The target was the glycerol-3-phosphate dehydrogenase NAD-dependent N-terminal domain-containing protein from Bilateria.

Target sequence: MSFKTKTPLKVAIIGSGNWGSAIAKIVGVNAAKYEEFDYTVKFWVLDETIDGRKLTEIINTQHENVKYLPGHKLSVNVVAVPDLVETAKDADILIFVLPHQFIRRTVDTLAGKIKPSAFAISLIKVG

Starting minibinder sequence: SPKLVVFYLEVGEKIMDKIKAGKPNPDDEKSSPESLFKVILEMAEAHRKGEPKGLYEVIPLDR

Structure prediction before any mutation:
Amino acid sequence: MSFKTKTPLKVAIIGSGNWGSAIAKIVGVNAAKYEEFDYTVKFWVLDETIDGRKLTEIINTQHENVKYLPGHKLSVNVVAVPDLVETAKDADILIFVLPHQFIRRTVDTLAGKIKPSAFAISLIKVG
Amino acid sequence: SPKLVVFYLEVGEKIMDKIKAGKPNPDDEKSSPESLFKVILEMAEAHRKGEPKGLYEVIPLDR
């Protein structure tokens, strides 16, 4: 039995606003800690332009979401990806940080394009 | 038939405040960001064992 050689689980984060960026900070640090998880955490970030630079480029080189979580470093294993399907296609676990009304539409877009064994966790903010 | 299981996990506003405040203390007790990730890990393990826990929904992927 070769549990130690099993492919680690890949996590992707779907949602890049304030909450999504905060979750990316947590998930990035923790995925690097646990051997069960692949080191790289893909983070779906719509590609906005900030002072002539793409936000995904800023995140991937400076490791800071300067728009949605300014002043806080994301670990280097959090990789911003502008395309939803490319973010999600290899994931074992999809973490949705989206308003509930967008989940079904997002899932419809991903249908047929994600791993059959994948599942999702939708994080609901309560106050 | 192809499907996606979506679990729903409620996250309290106070833990998000700790994250936004930038307090890097991952060794903190139950209310830490680390504790949230441990819950996510437990949900993942339960699902992989075929014993899903908590609130979830099954979304068909066959349109």
């Amino acid at each position: 039995m070769s549990f130690k050689t099993k492919t680690p689980l890949k996590v992707a984060i779907i949602g890049s606003g304030n909450w999504g960026s905060a979750i990316a900070k947590i998930v990035g640090v923790n995925a690097a800690k646990y051997e069960e998880f692949d080191y790289t955490v893909k983070f779906w970030v719509l590609d906005e332009t900030i002072d002539g630079r793409k936000l995904t480029e800023i995140i991937n080189t400076q490791h800071e979401n300067v728009k949605y979580l300014p002043g806080h470093k994301l670990s280097v294993n959090v990789v911003a990806v502008p395309d939803l399907v490319e973010t999600a296609k290899d994931a074992d676990i999809l973490i949705f940080v989206l308003p509930h009304q967008f989940i079904r539409r997002t899932v419809d877009t991903l249908a047929g394009k994600i791993k059959p064994s994948a599942f999702a966790i939708s994080l609901i903010k309560v106050g | 038939s192809p499907k996606l299981v979506v679990f729903y996990l409620e996250v309290g506003e106070k833990i998000m405040d700790k994250i936004k405040a930038g307090k890097p203390n991952p060794d903190d007790e139950k209310s830490s960001p680390e504790s949230l990730f441990k819950v996510i890990l437990e949900m993942a393990e339960a699902h992989r064992k075929g014993e899903p826990k908590g609130l979830y929904e099954v979304i068909p992927l066959d349109r």

All structures and outcomes described here were computed with a structural model and remain unverified by experiment.

## Mutant 1: position 39

The first edit changed the binder's valine 39 to phenylalanine. The valine, in the second helix, had no lasting contact with the target.

The predicted effect was positive. Phe39 reached target Ile121, and binder His47 gained a hydrogen bond to the backbone of target Ser117. The larger ring probably covered hydrophobic surface beyond valine's reach. This mutant became the parent sequence, the running best against which further edits were judged.

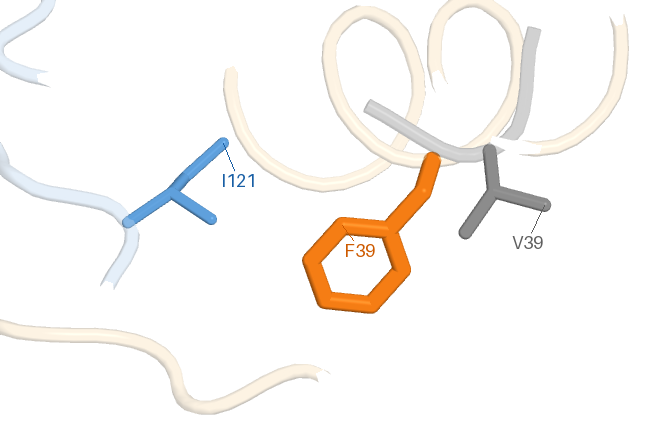
Valine 39 to phenylalanine beside target Ile121, with the old side chain gray, the new one orange and the target blue. Throughout, dashed lines are the polar contacts of just the one model drawn; the discussion ignores those that don't recur across predictions.

## Mutant 2: positions 9, 19, 20 and 33

This mutant changed leucine 9 to methionine, isoleucine 19 to glutamine, lysine 20 to glutamate and proline 33 to glycine. Leu9, in the binder's first strand, had touched target Leu123 and formed backbone hydrogen bonds with Ser122 and Ile124. In the helices, Ile19 had met target Ala22 and Ile26, Lys20 had hydrogen-bonded to target Asn18 and His72, and Pro33 had rested on target Ile26.

The combination was computed to be favorable, and all four edits entered the parent sequence. Met9 kept leucine's contacts, while the other three positions largely lost theirs. Binder Glu29 gained a salt bridge with target Lys25, which may have helped, but no single edit could be credited.

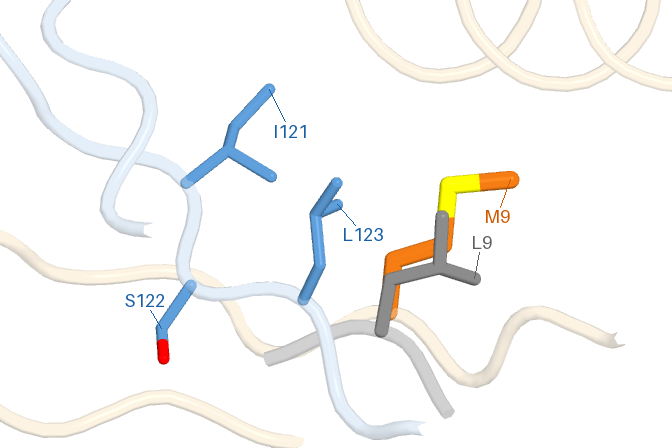
Leucine 9 to methionine beside target Ile121, Ser122 and Leu123.

## Mutant 3: position 20

Changing glutamate 20 to lysine reversed one of those edits. The glutamate, in the first helix, had no stable target partner.

The reversal was predicted to be harmless but no improvement, and the parent sequence stayed. Lys20 found no partner either, suggesting that charge here mattered little in this background.

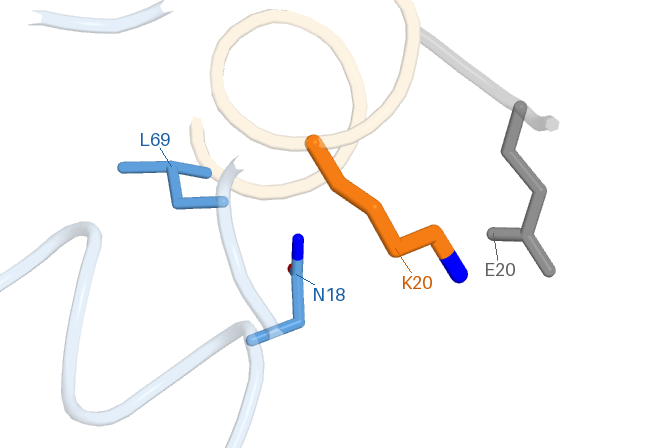
Glutamate 20 to lysine near target Asn18 and Leu69, with the parent overlaid on the new pose.

## Mutant 4: position 13

Also in the first helix, an edit of glutamate 13 to alanine replaced a residue without persistent target contacts.

The predicted effect was neutral, and the edit was not kept. Ala13 touched target Lys125 and Gly127 and formed a backbone hydrogen bond with Val126. These added contacts did not explain the unchanged result.

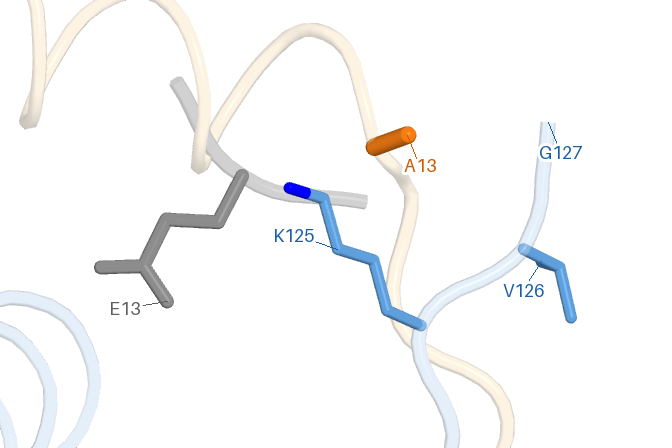
Glutamate 13 to alanine beside target Lys125, Val126 and Gly127, with the parent overlaid on the new pose.

## Mutant 5: positions 9, 34, 40 and 59

The edits were methionine 9 to serine, glutamate 34 to glutamine, isoleucine 40 to leucine and isoleucine 59 to valine. Met9 had paired with the target strand around Leu123, and Glu34 had grazed target Asn30, Lys33 and Tyr34. Ile40 had touched target Phe37 and Ile121, and Ile59, in the second strand, target Arg104 and Val107.

Together they were computed to be neutral, and none was retained. Ser9 lost the strand hydrogen bonds and Val59 lost target Arg104, while Leu40 added target Ile93. Gains and losses may have cancelled.

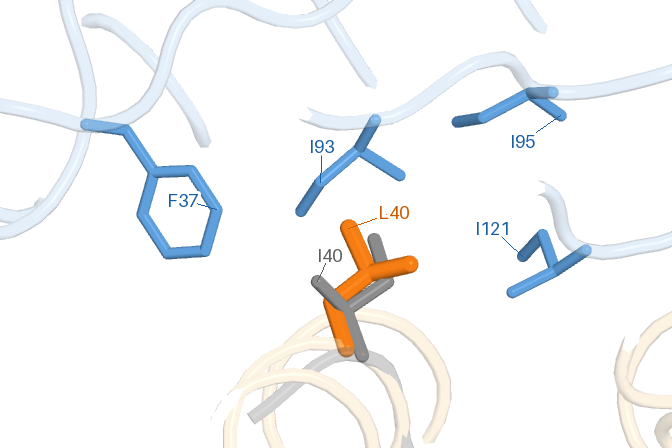
Isoleucine 40 to leucine among target Phe37, Ile93, Ile95 and Ile121.

## Mutant 6: positions 7, 8, 37 and 47

This mutant changed phenylalanine 7 to serine, tyrosine 8 to asparagine, phenylalanine 37 to valine and histidine 47 to tyrosine. Phe7 and His47 had both contacted target Phe119, and Tyr8 had lain against target His100, Ser122 and Ile124. Binder Phe37 had nestled among target Val27, Asn30, Ala31, Tyr34 and Phe37.

The predicted effect was strongly negative. No reliable bound arrangement emerged, so new contacts could not be assigned. Losing three aromatic rings plausibly removed too much packing.

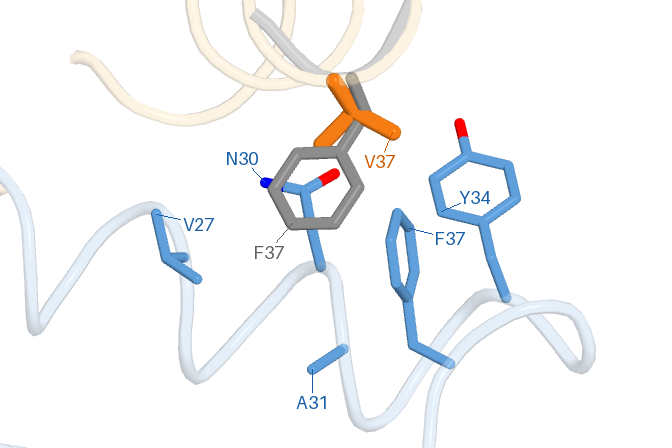
Phenylalanine 37 to valine among target Val27, Asn30, Ala31, Tyr34 and Phe37.

## Mutant 7: position 19

A single edit in the first helix changed glutamine 19 to leucine. The glutamine had made no consistent target contact.

This was predicted to be helpful, and Leu19 joined the parent sequence. It settled against target Ile23, while binder Glu10 gained target Ile124 and binder Glu13 regained a backbone hydrogen bond with target Val126. A nonpolar side chain probably suited this hydrophobic face of the target helix, which the original isoleucine had also reached.

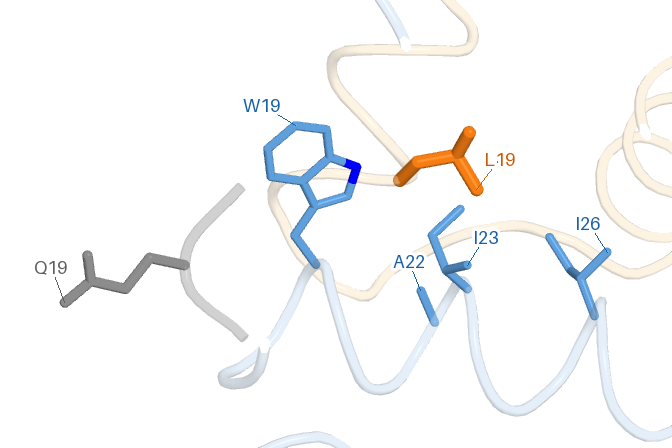
Glutamine 19 to leucine near target Trp19, Ala22, Ile23 and Ile26, with the parent overlaid on the new pose.

## Mutant 8: positions 6, 9, 29 and 63

Here the edits were valine 6 to methionine, methionine 9 to tyrosine, glutamate 29 to tyrosine and arginine 63 to histidine. Val6 had touched target Phe96 and Ala120, and Met9 target Leu123. Glu29 had formed its salt bridge with target Lys25, and Arg63 had skimmed target Asp108.

The set was computed to be highly unfavorable. Met6 additionally reached target Ile103 and Ser122, and Tyr9 kept the strand pairing, but the salt bridge vanished and binder Tyr8 left target His100. Lost charge pairing or crowding along the strand could have been responsible.

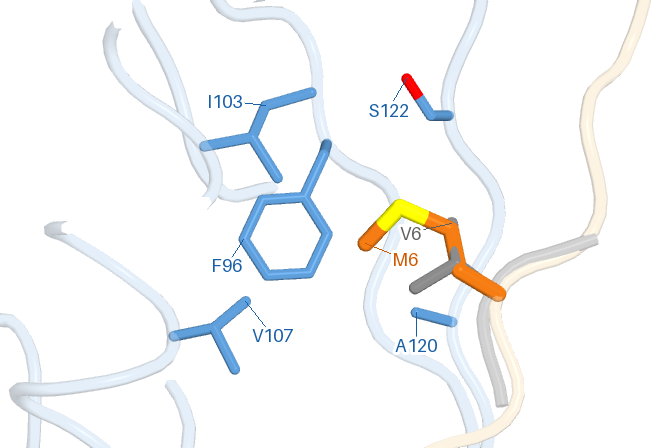
Valine 6 to methionine among target Phe96, Ile103, Val107, Ala120 and Ser122.

## Mutant 9: position 16

The edit was methionine 16 to leucine. From the first helix, the methionine had contacted target Trp19, Leu123, Ile124 and Lys125.

Its predicted effect was negative. Leu16 retained only target Trp19 and Lys125. The shorter, branched side chain apparently could not reach as far along the target strand as flexible methionine.

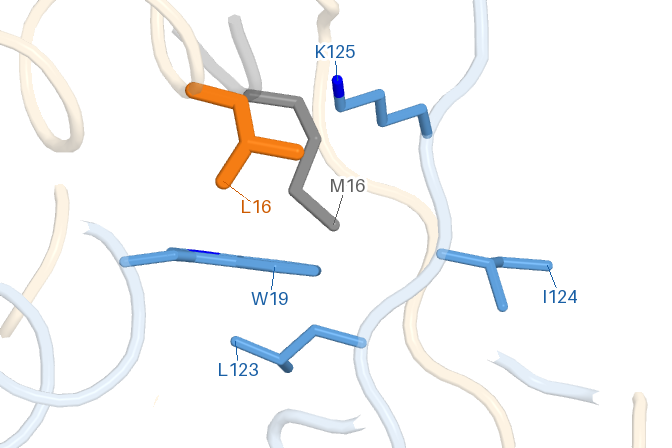
Methionine 16 to leucine beside target Trp19, Leu123, Ile124 and Lys125.

## Mutant 10: positions 16, 20, 36 and 41

This mutant combined methionine 16 to serine, glutamate 20 to proline, leucine 36 to glutamate and leucine 41 to lysine. In the current parent sequence, Met16 and Glu20 both touched target Trp19, and Glu20 formed a salt bridge with target Lys125. Leu36 had brushed target Val27, Ile95, Ile121 and Leu123, and Leu41 had met target Glu36 and Phe37.

These edits were predicted to be very harmful. Ser16, Pro20 and Glu36 held no lasting contacts, and Lys41 kept only target Phe37. Besides the lost packing, proline in a helix and a charge near hydrophobic residues were likely liabilities.

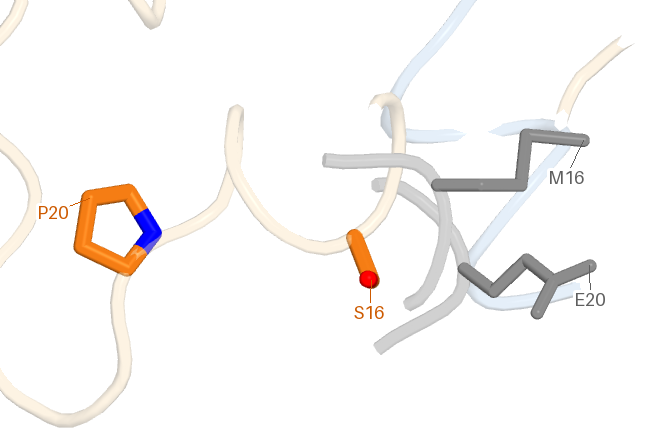
Methionine 16 to serine and glutamate 20 to proline, with the parent overlaid on the new pose.

## Mutant 11: position 8

One edit in the first strand changed tyrosine 8 to tryptophan. The tyrosine had lain against target His100, Ser122 and Ile124, also hydrogen-bonding to His100.

The change was computed to be unfavorable. Trp8 kept the same neighbors but lost the hydrogen bond, suggesting that tyrosine's hydroxyl supplied something a larger ring could not.

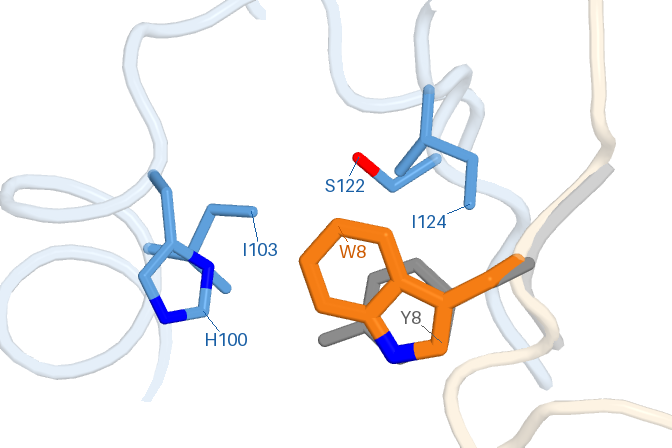
Tyrosine 8 to tryptophan beside target His100, Ile103, Ser122 and Ile124.

## Mutant 12: positions 8, 11, 22 and 43

The edits were tyrosine 8 to leucine, valine 11 to tyrosine, glycine 22 to leucine and methionine 43 to tyrosine. Tyr8 had bonded to target His100, while Val11 had touched target Leu123 and paired with the backbone of Ile124 and Val126. Gly22, in a loop, had grazed target Asn18, Ala22 and Leu69, and Met43 had covered target Ile121.

A large negative effect was predicted, and the binder could not be placed reliably. Removing the Tyr8 hydroxyl and adding bulk at three sites were possible causes.

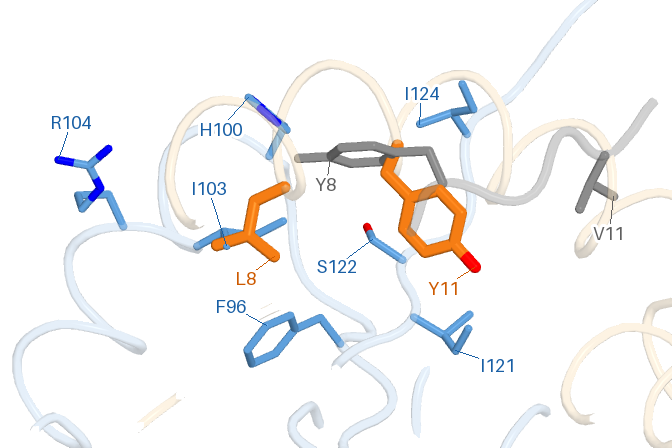
Tyrosine 8 to leucine and valine 11 to tyrosine, overlaid on the parent's pose near target Phe96, His100, Ile121 and Ile124.

## Mutant 13: positions 13, 17, 34 and 37

This mutant changed glutamate 13 to alanine, aspartate 17 to glutamine, glutamate 34 to phenylalanine and phenylalanine 37 to tyrosine. Glu13 had contacted target Lys125 through Gly127, and Asp17 had formed a salt bridge with that lysine. Glu34 had skimmed target Asn30 and Tyr34, and binder Phe37 had occupied its pocket beside target Val27.

The combination was predicted to be harmful. Gln17 lost the salt bridge, and Tyr37 gave up target Val27, Asn30 and Ala31 while hydrogen-bonding to target Glu36. Its hydroxyl may have drawn the ring out of the pocket. Ala13, earlier neutral alone, was a less likely cause.

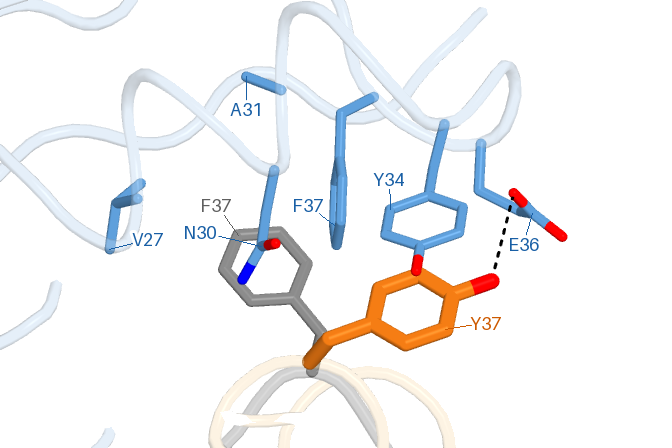
Phenylalanine 37 to tyrosine among target Val27, Asn30, Ala31, Tyr34, Glu36 and Phe37.

## Mutant 14: positions 10, 11, 13 and 16

The edits were glutamate 10 to tryptophan, valine 11 to tryptophan, glutamate 13 to valine and methionine 16 to tyrosine. All four original residues had contacted the target's terminal stretch, Leu123 to Gly127.

Their joint predicted effect was negative. Positions 11 and 13 lost their backbone hydrogen bonds, and neither Trp10 nor Tyr16 reached target Ile124. The bulky rings may have pried this end of the pairing apart.

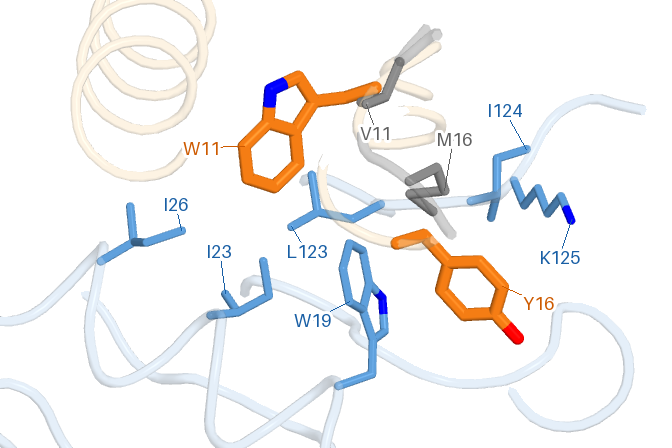
Valine 11 to tryptophan and methionine 16 to tyrosine near target Trp19, Ile23, Leu123, Ile124 and Lys125.

## Mutant 15: positions 7, 41, 43 and 57

This mutant changed phenylalanine 7 to methionine, leucine 41 to isoleucine, methionine 43 to leucine and glutamate 57 to serine. Phe7 had touched target Phe119, Leu41 target Glu36 and Phe37, and Met43 target Ile121. Glu57 had only brushed target His100 and Arg104.

The result was computed to be strongly unfavorable. The edited sites kept most contacts, although Ile41 lost target Glu36 and, elsewhere, binder Met16 lost target Leu123. Losing the aromatic partner of target Phe119 may have mattered, but the contacts did not explain so large an effect.

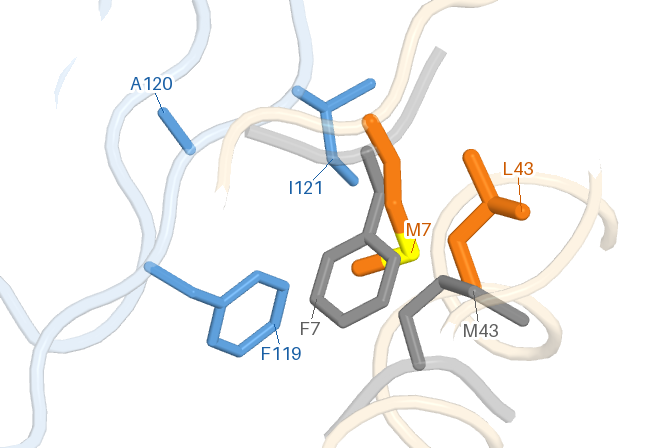
Phenylalanine 7 to methionine and methionine 43 to leucine beside target Phe119, Ala120 and Ile121.

## Mutant 16: position 11

The edit was valine 11 to leucine. The valine had rested on target Leu123 and made backbone hydrogen bonds with target Ile124 and Val126.

Leucine was predicted to be harmless, without benefit, and was not adopted. It preserved all these interactions, so the site apparently tolerated a slightly larger aliphatic group.

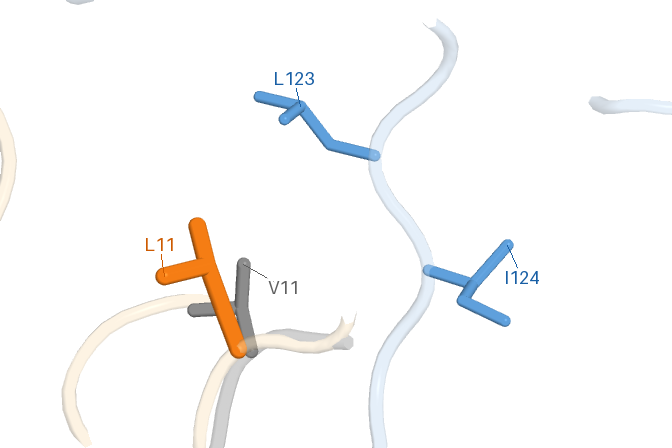
Valine 11 to leucine beside target Leu123 and Ile124.

## Mutant 17: positions 10, 17, 29 and 57

Four acidic residues changed: glutamate 10 to alanine, aspartate 17 to alanine, glutamate 29 to arginine and glutamate 57 to lysine. Glu10 had touched target Ile124 and Val126, and Glu57 had grazed target His100 and Arg104. Asp17 and Glu29 had formed salt bridges with target Lys125 and Lys25, respectively.

The predicted effect was sharply negative. Both bridges disappeared, and Ala10 kept only target Val126. Positive charges placed near target Lys25 and Arg104 may have added repulsion.

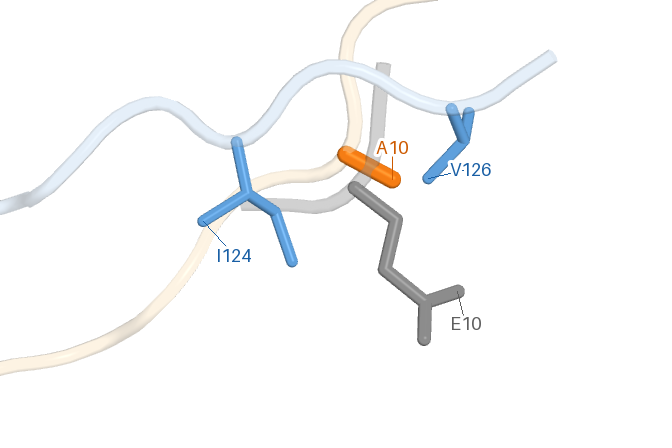
Glutamate 10 to alanine beside target Ile124 and Val126.

## Mutant 18: position 33

An edit in the second helix changed glycine 33 to tyrosine. The glycine had made only glancing contact with target Ile26 and Asn30.

Tyrosine was computed to be unfavorable. It lay against target Ile26, but binder Glu29 lost its packing against target Lys25, so the ring may have displaced a useful neighbor.

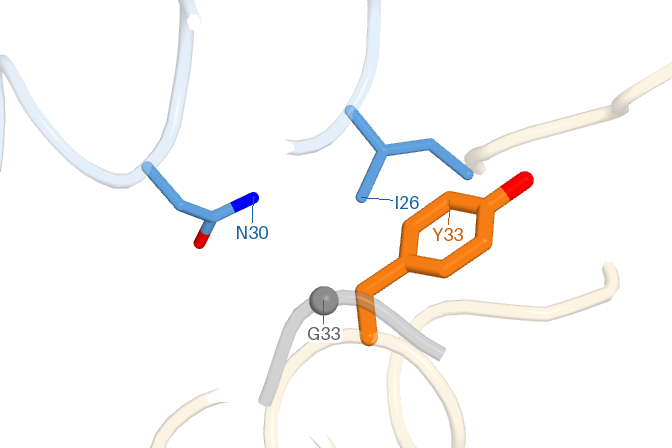
Glycine 33 to tyrosine beside target Ile26 and Asn30.

## What the predictions favored

Mutant 7 was the best design overall, predicted to be far better than the start, with a confidently modelled interface. It carried Met9, Leu19, Glu20, Gly33 and Phe39.

Final sequence: SPKLVVFYMEVGEKIMDKLEAGKPNPDDEKSSGESLFKFILEMAEAHRKGEPKGLYEVIPLDR

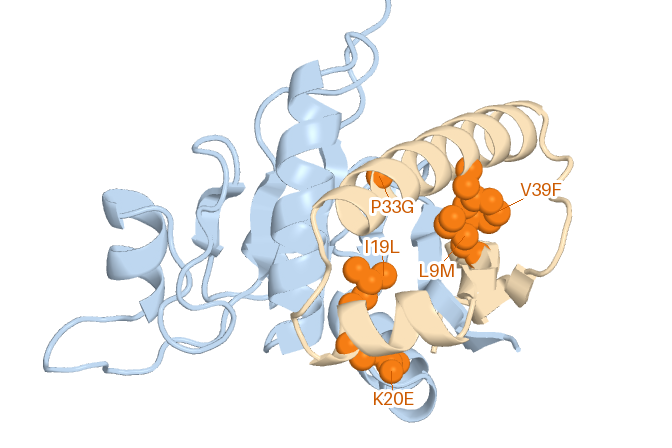
The final complex, with the target pale blue, the binder pale orange and side chains that differ from the start as orange spheres.

The predictions favored a binder strand, residues 4 to 11, paired with target Phe119 to Val126. Along it, Tyr8 was preferred to tryptophan beside target His100, Phe7 met target Phe119, and position 11 accepted valine or leucine.

In the binder's helices, single edits supported flexible methionine at 16, nonpolar leucine at 19, phenylalanine at 39 and glycine over tyrosine at 33. Combined edits suggested, less certainly, keeping binder Phe37 in its largely hydrophobic pocket and acidic residues at 17 and 29, opposite target Lys125 and Lys25.

The predictions argued against stripping aromatic rings from the interface, shortening binder Met16, clustering bulky rings at the end of the paired strand, and removing or reversing several of the negative charges that faced the target's basic residues.